User: My target is a glutaredoxin from Betaproteobacteria: MTHGTPTSQAATCPAVLTLYGRAWCHLCDDMRAALEPLLAEFGARVDVIDIDADPALEARYNEAVPVLSCDGVELCRYHFDEVRVRAVLSARNNAPASPALP

My starting antibody Fv is: VH: EVQLVQSGAEVKKPGASVKVSCKASGYTLTYAYIHWVRQAPGQGLEWIGGIKPVDGETFYRRKFQGRVTMTADTSTSTVYMELSSLRSEDTAVYYCARVTFPTYGFSYWGQGTLVTVSS VL: DVQVTQSPSSLSASVGDRVTITCRSSESLLDSNGRTYLSWYLHKPGKAPQLLIYEVSKRASGVPDRFSGSGSGTDFTLTISSLQPEDFATYYCQQLRRYSSTFGQGTKVEIK

This is the structural model for those sequences.
């Protein structure tokens, strides 16, 4: 019985997270710092967005930053939720490629 | 596009005051820190101070404390810098600039306002 | 009161030369979060300053890869690997803290 590496040809894409924040927000800087080790561990990236550079984002988030999202779904805000972020990154790295869903 | 647009050139006599405006478009002037920097002829860039528009908190280089006042009008997305007791050494181009997250550099600058102080 | 001092104050160079400018601060620029907000700017007469490098070594958007930054603590360097005609300008380093900032005195890069 072999436990060798799967020969799947399915494409895998690294997860891309979005971090919304603003300058001189210590919680925003704390969340960036807390996120960095998980990005390295899972081969993921983060797009860091300055909400004060976009009137729509400033209106939406106002004082409620930082916010960490994946694919438009909020994972956590204000404080980093390592358990939830790790779970999402693990699930994405392990998800099989799917051509379509009904 | 993000833009900072400043008021026009000013000519002043020694002892007068000048008030320079900096109006933002393309983003909100509530939480973004706005800084002021000047350059006198033949000189380098000199930081003057800054303001956080949402609460009006100001911070000035010690050299300018007592002579500079920065204010904000968030309803018009405009920041003002007023410099009083003008001297010939205050002749300079005055710039406003915005700090950007996550870069923490001055990514956006106004076009500059020439203030000339002469007898 | 953080001072930042550039060296040299001016230099003459030809197109294609490697140019190195140093910036030294009077105290460490490492903050409590392990970050250093040291930036480099290009400034030409009649134009606003242009951000080149932020956070010591990160290139701002649209800045050519011939510009690079390095350093830590109190000593920082801007390098232009192959000087182009548009690079003749005055260069400034800047330290930024929440409630204060300081620019170096500038380094003028002139055509030889």
């Amino acid at each position: 019985m072999t436990h060798g590496t799967p020969t799947s040809q399915a494409a895998t894409c690294p997860a891309v997270l979005t971090l919304y924040g603003r300058a001189w927000c210590h919680l925003c800087d704390d969340m960036r710092a807390a996120l960095e080790p998980l990005l390295a561990e899972f081969g993921a990236r983060v797009d860091v967005i300055d909400i004060d550079a976009d009137p729509a984002l400033e209106a939406r988030y106002n004082e409620a930053v930082p916010v960490l999202s994946c694919d438009g779904v909020e994972l956590c805000r204000y404080h980093f939720d390592e358990v939830r972020v790790r779970a999402v990154l693990s699930a994405r790295n392990n998800a099989p490629a799917s051509p379509a869903l009904p | 596009e993000v833009q900072l647009v400043q008021s026009g050139a000013e000519v002043k006599k020694p002892g007068a005051s000048v008030k320079v405006s900096c109006k933002a478009s393309g983003y909100t002037l509530t939480y973004a820190y706005i800084h002021w920097v000047r350059q006198a002829p033949g000189q380098g860039l000199e930081w003057i101070g800054g303001i956080k528009p949402v609460d009006g908190e100001t911070f000035y280089r010690r050299k300018f404390q007592g002579r500079v006042t920065m204010t904000a009008d968030t309803s018009t997305s405009t920041v003002y810098m007023e410099l009083s007791s003008l001297r010939s050494e205050d002749t300079a181009v005055y710039y406003c600039a915005r700090v950007t997250f996550p870069t923490y550099g001055f990514s956006y600058w106004g076009q500059g306002t020439l203030v000339t102080v002469s007898s | 009161d953080v001072q930042v001092t550039q060296s040299p104050s001016s230099l003459s160079a030809s197109v294609g030369d490697r140019v190195t400018i140093t910036c030294r601060s009077s105290e460490s620029l490492l903050d409590s979060n392990g970050r250093t907000y040291l930036s480099w700017y290009l400034h030409k007469p009649g134009k606003a300053p242009q951000l080149l490098i932020y956070e010591v070594s990160k290139r701002a958007s649209g800045v050519p890869d011939r510009f690079s930054g390095s350093g830590s603590g109190t000593d920082f360097t801007l390098t232009i690997s192959s000087l182009q005609p548009e690079d003749f300008a005055t260069y400034y380093c800047q330290q930024l803290r929440r409630y204060s900032s300081t620019f170096g005195q500038g380094t003028k890069v002139e055509i030889k």

How does it sit?

Advisor: All structures and binding outcomes here are computed predictions, not measurements. Numbering runs sequentially along each chain. Heavy-chain Phe101 lies against target Gly21, Cys28, Val48 and their neighbours, both chains surround target Trp24, and heavy-chain CDR1 reaches target Ala53 and Glu63.

User: Heavy-chain Thr28 grazes target Asp52, Pro55 and Glu58. Does Thr28→Arg improve binding, or is it a liability?

Advisor: It's predicted to be a severe liability, leaving no reliable pose. Despite the nearby acids, arginine may be too long to fit.

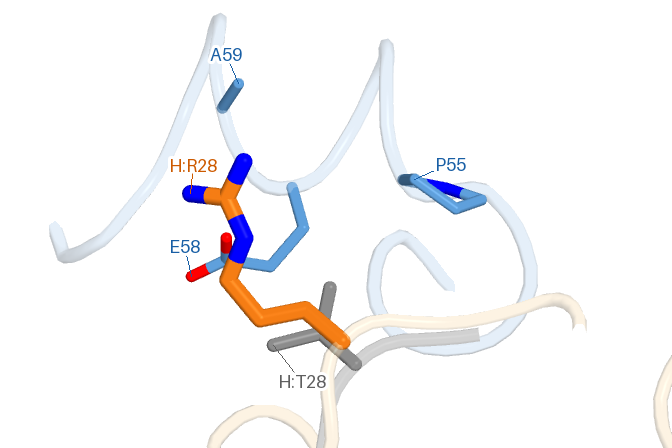
Heavy-chain Thr28→Arg overlaid on the parent's pose, with the old side chain gray, the new one orange, and target Pro55, Glu58 and Ala59 blue. Dashes in these pictures mark polar contacts in a single prediction; the text follows the consensus of the predictions, so the two can differ.

User: Light-chain Tyr37 and Arg98 rest against target Trp24, and Arg98 hydrogen-bonds to its backbone. Good or bad for binding: Tyr37→Asp + Arg98→Thr?

Advisor: Very bad, in the prediction. No convincing complex forms, perhaps because smaller side chains uncover the tryptophan, though neither mutation can be blamed alone.

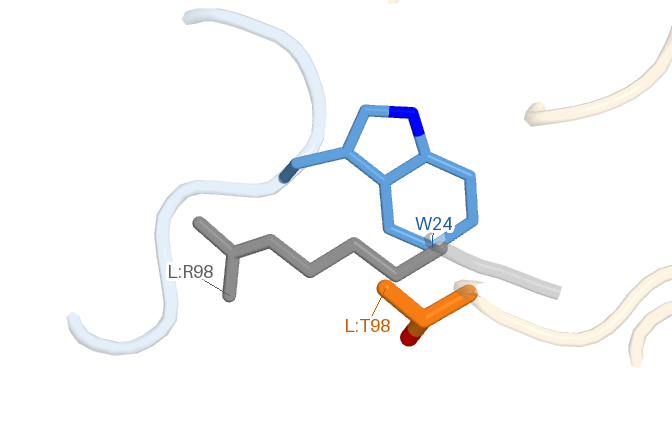
Light-chain Arg98→Thr beside target Trp24.

User: Light-chain Arg35 sits near target Arg32, another positive charge. Does Arg35→Tyr impair binding?

Advisor: No, predicted binding improves, and this candidate becomes the parent. Tyrosine lies against target Arg32 and Ala33 and hydrogen-bonds to the latter's backbone, probably replacing repulsion with useful contact.

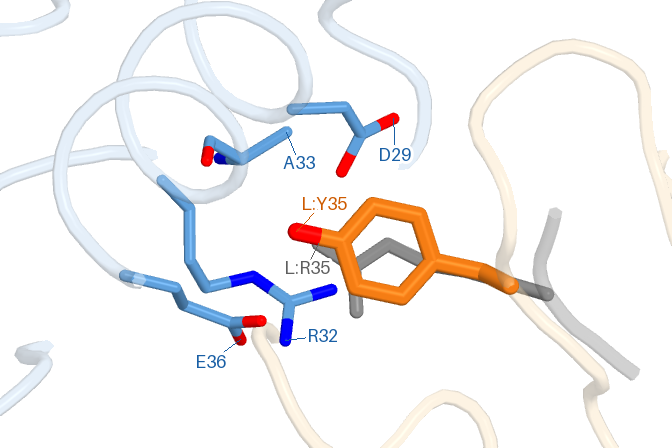
Light-chain Arg35→Tyr with target Asp29, Arg32, Ala33 and Glu36.

User: Heavy-chain Tyr33 leans on target Trp24. Characterise the outcome of Tyr33→Ile.

Advisor: Essentially unchanged predicted binding, so the parent stays. Isoleucine hardly reaches the tryptophan, but heavy-chain Thr100 gains contact with target Asp50, possibly compensating.

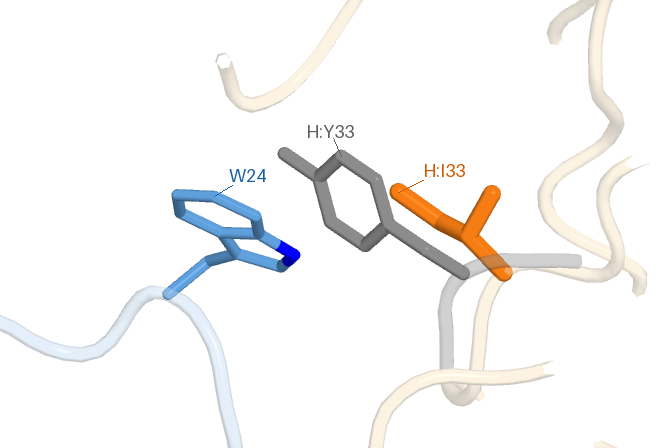
Heavy-chain Tyr33→Ile beside target Trp24.

User: Heavy-chain Tyr31 contacts target Arg22 and hydrogen-bonds to Glu63; light-chain Tyr35 holds target Arg32 and Ala33. Does heavy-chain Tyr31→Arg + light-chain Tyr35→Phe make a better or worse binder?

Advisor: Neither; it's modelled as comparable and isn't kept. The arginine forms a salt bridge with target Glu58 and a hydrogen bond with Asn62, but approaches the target's positive Arg22. Phenylalanine keeps the packing without the hydrogen bond, and heavy-chain Arg98 loses its salt bridge to target Asp50. Gains and losses may cancel.

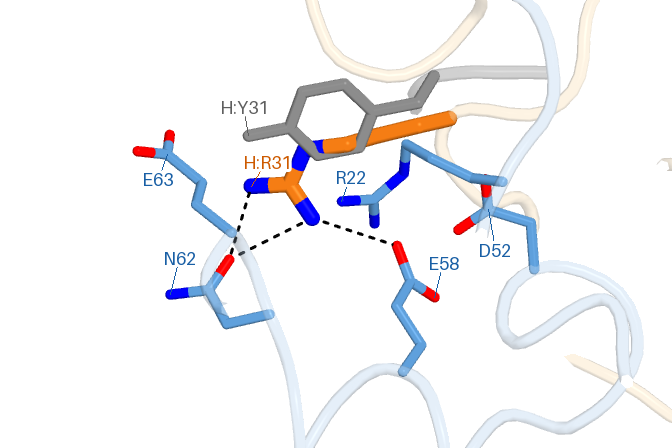
Heavy-chain Tyr31→Arg among target Arg22, Glu58, Asn62 and Glu63.

User: Heavy-chain Tyr27 covers target Ala53. Does Tyr27→Asp strengthen binding?

Advisor: No, predicted binding gets weaker. Aspartate only brushes target Asp52 and Pro55, probably sacrificing ring packing while bringing negative charge to an acidic patch.

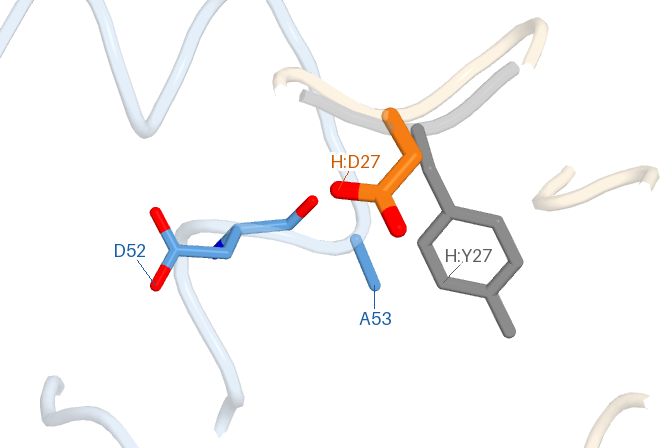
Heavy-chain Tyr27→Asp near target Asp52 and Ala53.

User: Heavy-chain Tyr31 meets target Arg22 and Glu63, while heavy-chain Ala32 skims target Asp52. Is Tyr31→Lys + Ala32→Lys an improvement or a liability?

Advisor: A predicted liability. Heavy-chain Lys31 pairs with target Glu63, though close to target Arg22, and heavy-chain Lys32 contacts target Asp52 and Ala53. These mostly plausible contacts don't explain the decline.

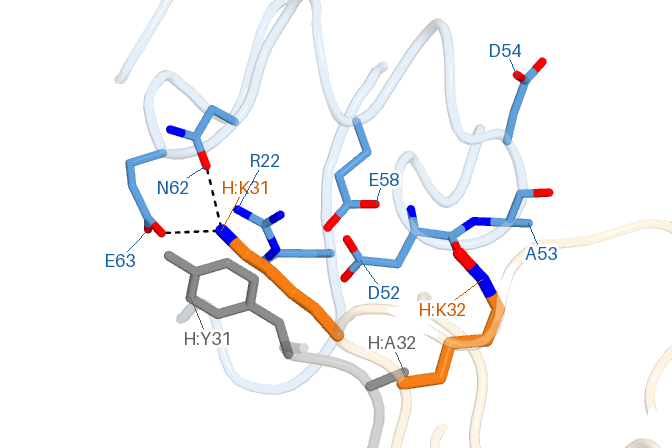
Heavy-chain Tyr31→Lys + Ala32→Lys with target Arg22, Asp52, Ala53 and Glu63.

User: In this parent, heavy-chain Thr28 touches target Glu58 and shares a backbone hydrogen bond with target Asp52. Good or bad: Thr28→Lys?

Advisor: Very bad for predicted binding, with no dependable pose. As with arginine, a long, positive side chain seems unsuited here.

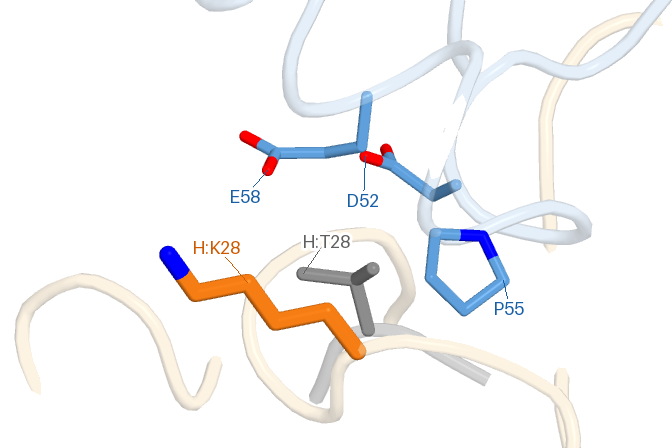
Heavy-chain Thr28→Lys overlaid on the parent's pose, near target Asp52, Pro55 and Glu58.

User: Heavy-chain Gly26 grazes target Ala53 and Pro55. Heavy-chain Tyr104 lies over target Ala23 and Trp24, hydrogen-bonding to the latter's backbone and to target Asp29. Does Gly26→Tyr + Tyr104→Asn impair binding?

Advisor: No, predicted binding improves greatly, making this candidate the parent. Asparagine retains both hydrogen bonds and adds one from its own backbone to target Trp24, while the new tyrosine remains peripheral. Heavy-chain Thr30 now bonds to target Glu58, heavy-chain Phe101 reaches target Leu19, and light-chain Arg98 regains its bond to target Trp24. The smaller asparagine may allow closer seating, but neither mutation is tested alone.

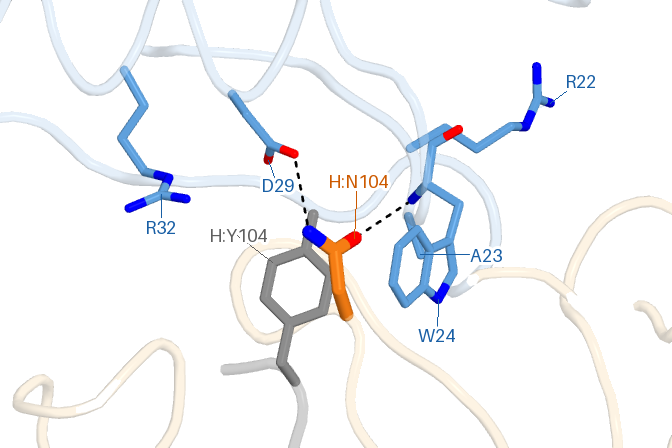
Heavy-chain Tyr104→Asn with target Ala23, Trp24 and Asp29.

User: Heavy-chain Phe101 nestles among target Leu19, Gly21, Arg22, Ala23, Cys28, Val48 and Asp50. Characterise the outcome of Phe101→Leu.

Advisor: Severely impaired binding, as modelled. Leucine keeps the backbone hydrogen bond to target Asp50 but misses target Leu19 and Cys28, suggesting it underfills the pocket.

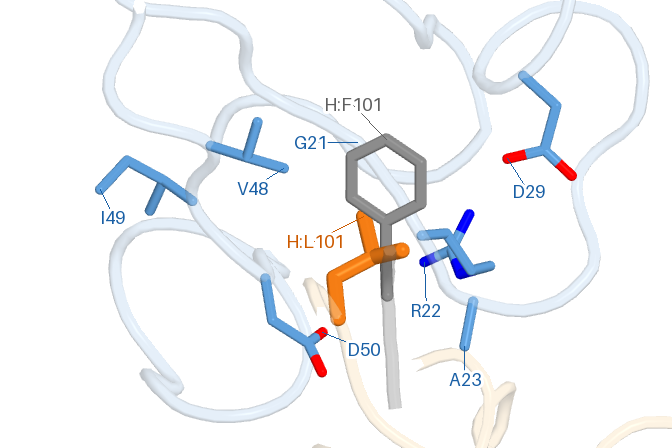
Heavy-chain Phe101→Leu among target Gly21, Arg22, Val48 and Asp50.

User: Heavy-chain Asn104 hydrogen-bonds to target Trp24 and Asp29. Does Asn104→Met make a better or worse binder?

Advisor: A far worse one, by prediction. Methionine touches target Ala23 and Trp24 but makes none of those bonds, and the heavy chain loses links to target Leu19, Asp50 and Glu58. Packing alone seems insufficient here.

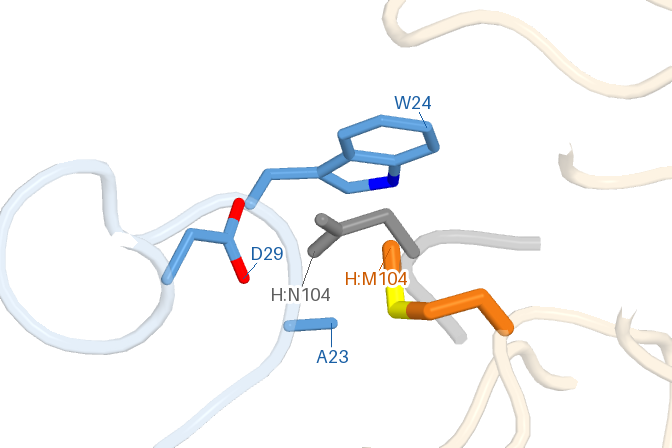
Heavy-chain Asn104→Met with target Ala23, Trp24 and Asp29.

User: Heavy-chain Phe101 occupies the pocket by target Leu19 and Val48. Does Phe101→Asn strengthen binding?

Advisor: No, computed binding gets far weaker, and no trustworthy pose emerges. A small polar amide probably cannot replace the hydrophobic ring.

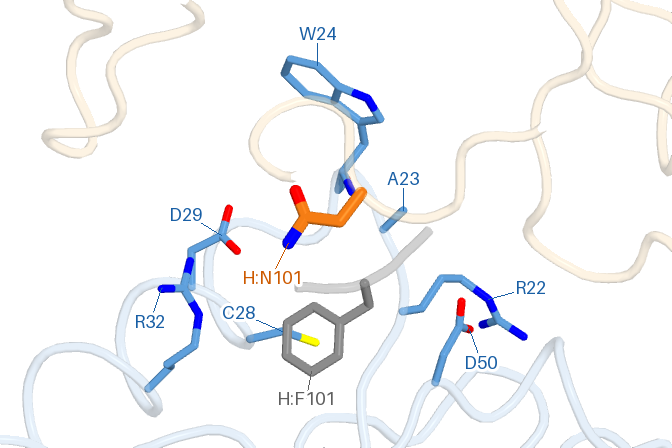
Heavy-chain Phe101→Asn overlaid on the parent's pose, near target Arg22, Cys28 and Asp50.

User: In that same pocket, does heavy-chain Phe101→Ile improve binding, or is it a liability?

Advisor: It's a large predicted liability. Isoleucine loses target Leu19, Ala23 and Cys28, suggesting that shape matters as well as hydrophobicity.

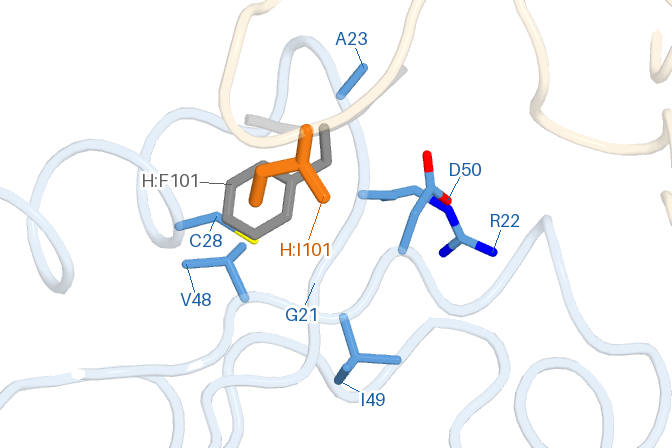
Heavy-chain Phe101→Ile among target Gly21, Ala23, Cys28 and Val48.

User: Heavy-chain Phe101 touches both target Leu19 and Cys28. Good or bad: Phe101→Tyr?

Advisor: Bad for predicted binding, though milder than the earlier replacements. Tyrosine retains most contacts and hydrogen-bonds to target Cys28's backbone, but loses target Leu19. Accommodating the hydroxyl may shift the ring.

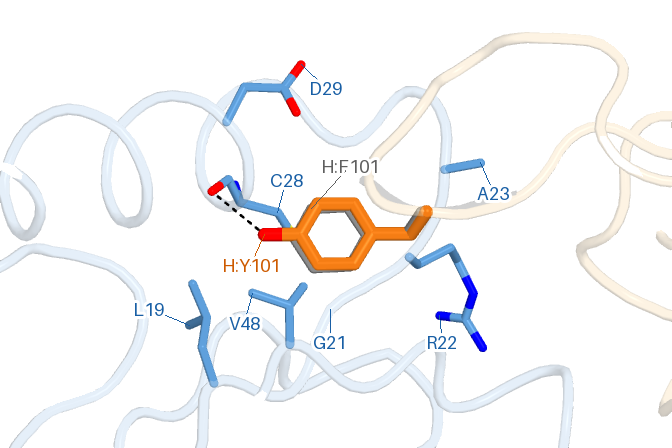
Heavy-chain Phe101→Tyr with target Leu19, Cys28 and Val48.

User: Heavy-chain Phe101 fills that pocket, while light-chain Tyr37 touches target Trp24 and bonds to target Asp29. Does Phe101→Asp + Tyr37→Val impair binding?

Advisor: Yes, predicted binding is badly impaired, with no credible pose. Burying a charge and removing two rings could both contribute; their effects aren't separated.

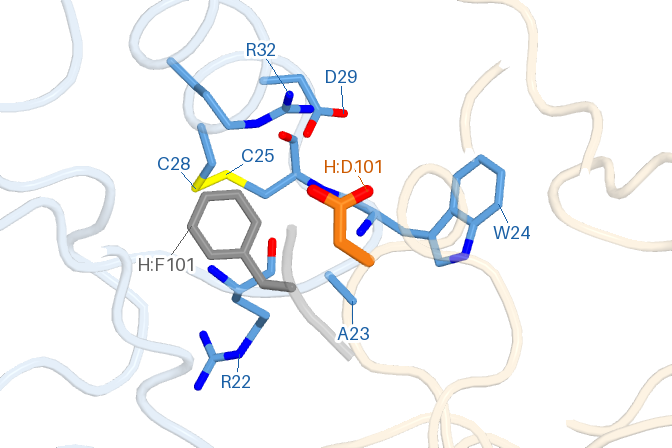
Heavy-chain Phe101→Asp overlaid on the parent's pose, near target Arg22, Trp24, Cys28 and Asp29.

User: Light-chain Glu55 forms a salt bridge with target Arg32. Characterise the outcome of Glu55→Asp.

Advisor: About the same predicted binding, so the parent stays. The shorter acid keeps the bridge, suggesting either length works.

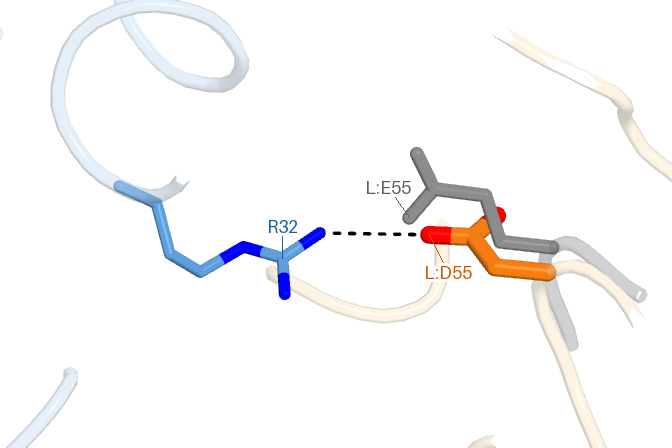
Light-chain Glu55→Asp beside target Arg32.

User: Which design is best overall?

Advisor: The candidate carrying light-chain Arg35→Tyr and heavy-chain Gly26→Tyr + Tyr104→Asn, predicted to bind far better than the start: VH: EVQLVQSGAEVKKPGASVKVSCKASYYTLTYAYIHWVRQAPGQGLEWIGGIKPVDGETFYRRKFQGRVTMTADTSTSTVYMELSSLRSEDTAVYYCARVTFPTNGFSYWGQGTLVTVSS VL: DVQVTQSPSSLSASVGDRVTITCRSSESLLDSNGYTYLSWYLHKPGKAPQLLIYEVSKRASGVPDRFSGSGSGTDFTLTISSLQPEDFATYYCQQLRRYSSTFGQGTKVEIK

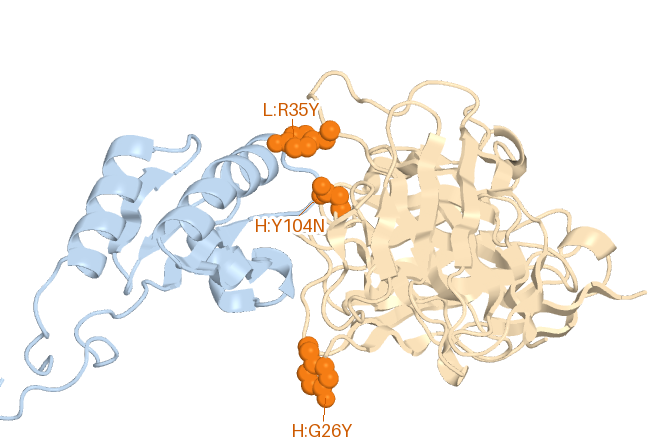
The final complex, with the target pale blue, the binder pale orange and the mutated side chains as orange spheres.

User: What does this target want from a binder?

Advisor: The predictions favor phenylalanine at heavy-chain 101, filling the pocket by target Leu19, Cys28 and Val48; every replacement tried fares worse. At heavy-chain 104 they favor hydrogen bonding to target Trp24 and Asp29, with asparagine doing best, albeit alongside heavy-chain Tyr26. Near target Arg32, they prefer an uncharged aromatic at light-chain 35 and accept either acid at light-chain 55.

They also favor keeping heavy-chain Tyr27 and Thr28 and, less certainly, light-chain Tyr37 and Arg98 around target Trp24, while heavy-chain 33 tolerates isoleucine. They argue against aspartate at heavy-chain 27, long positive side chains at heavy-chain 28, and paired lysines at heavy-chain 31 and 32: an acidic target surface doesn't automatically reward added positive charge.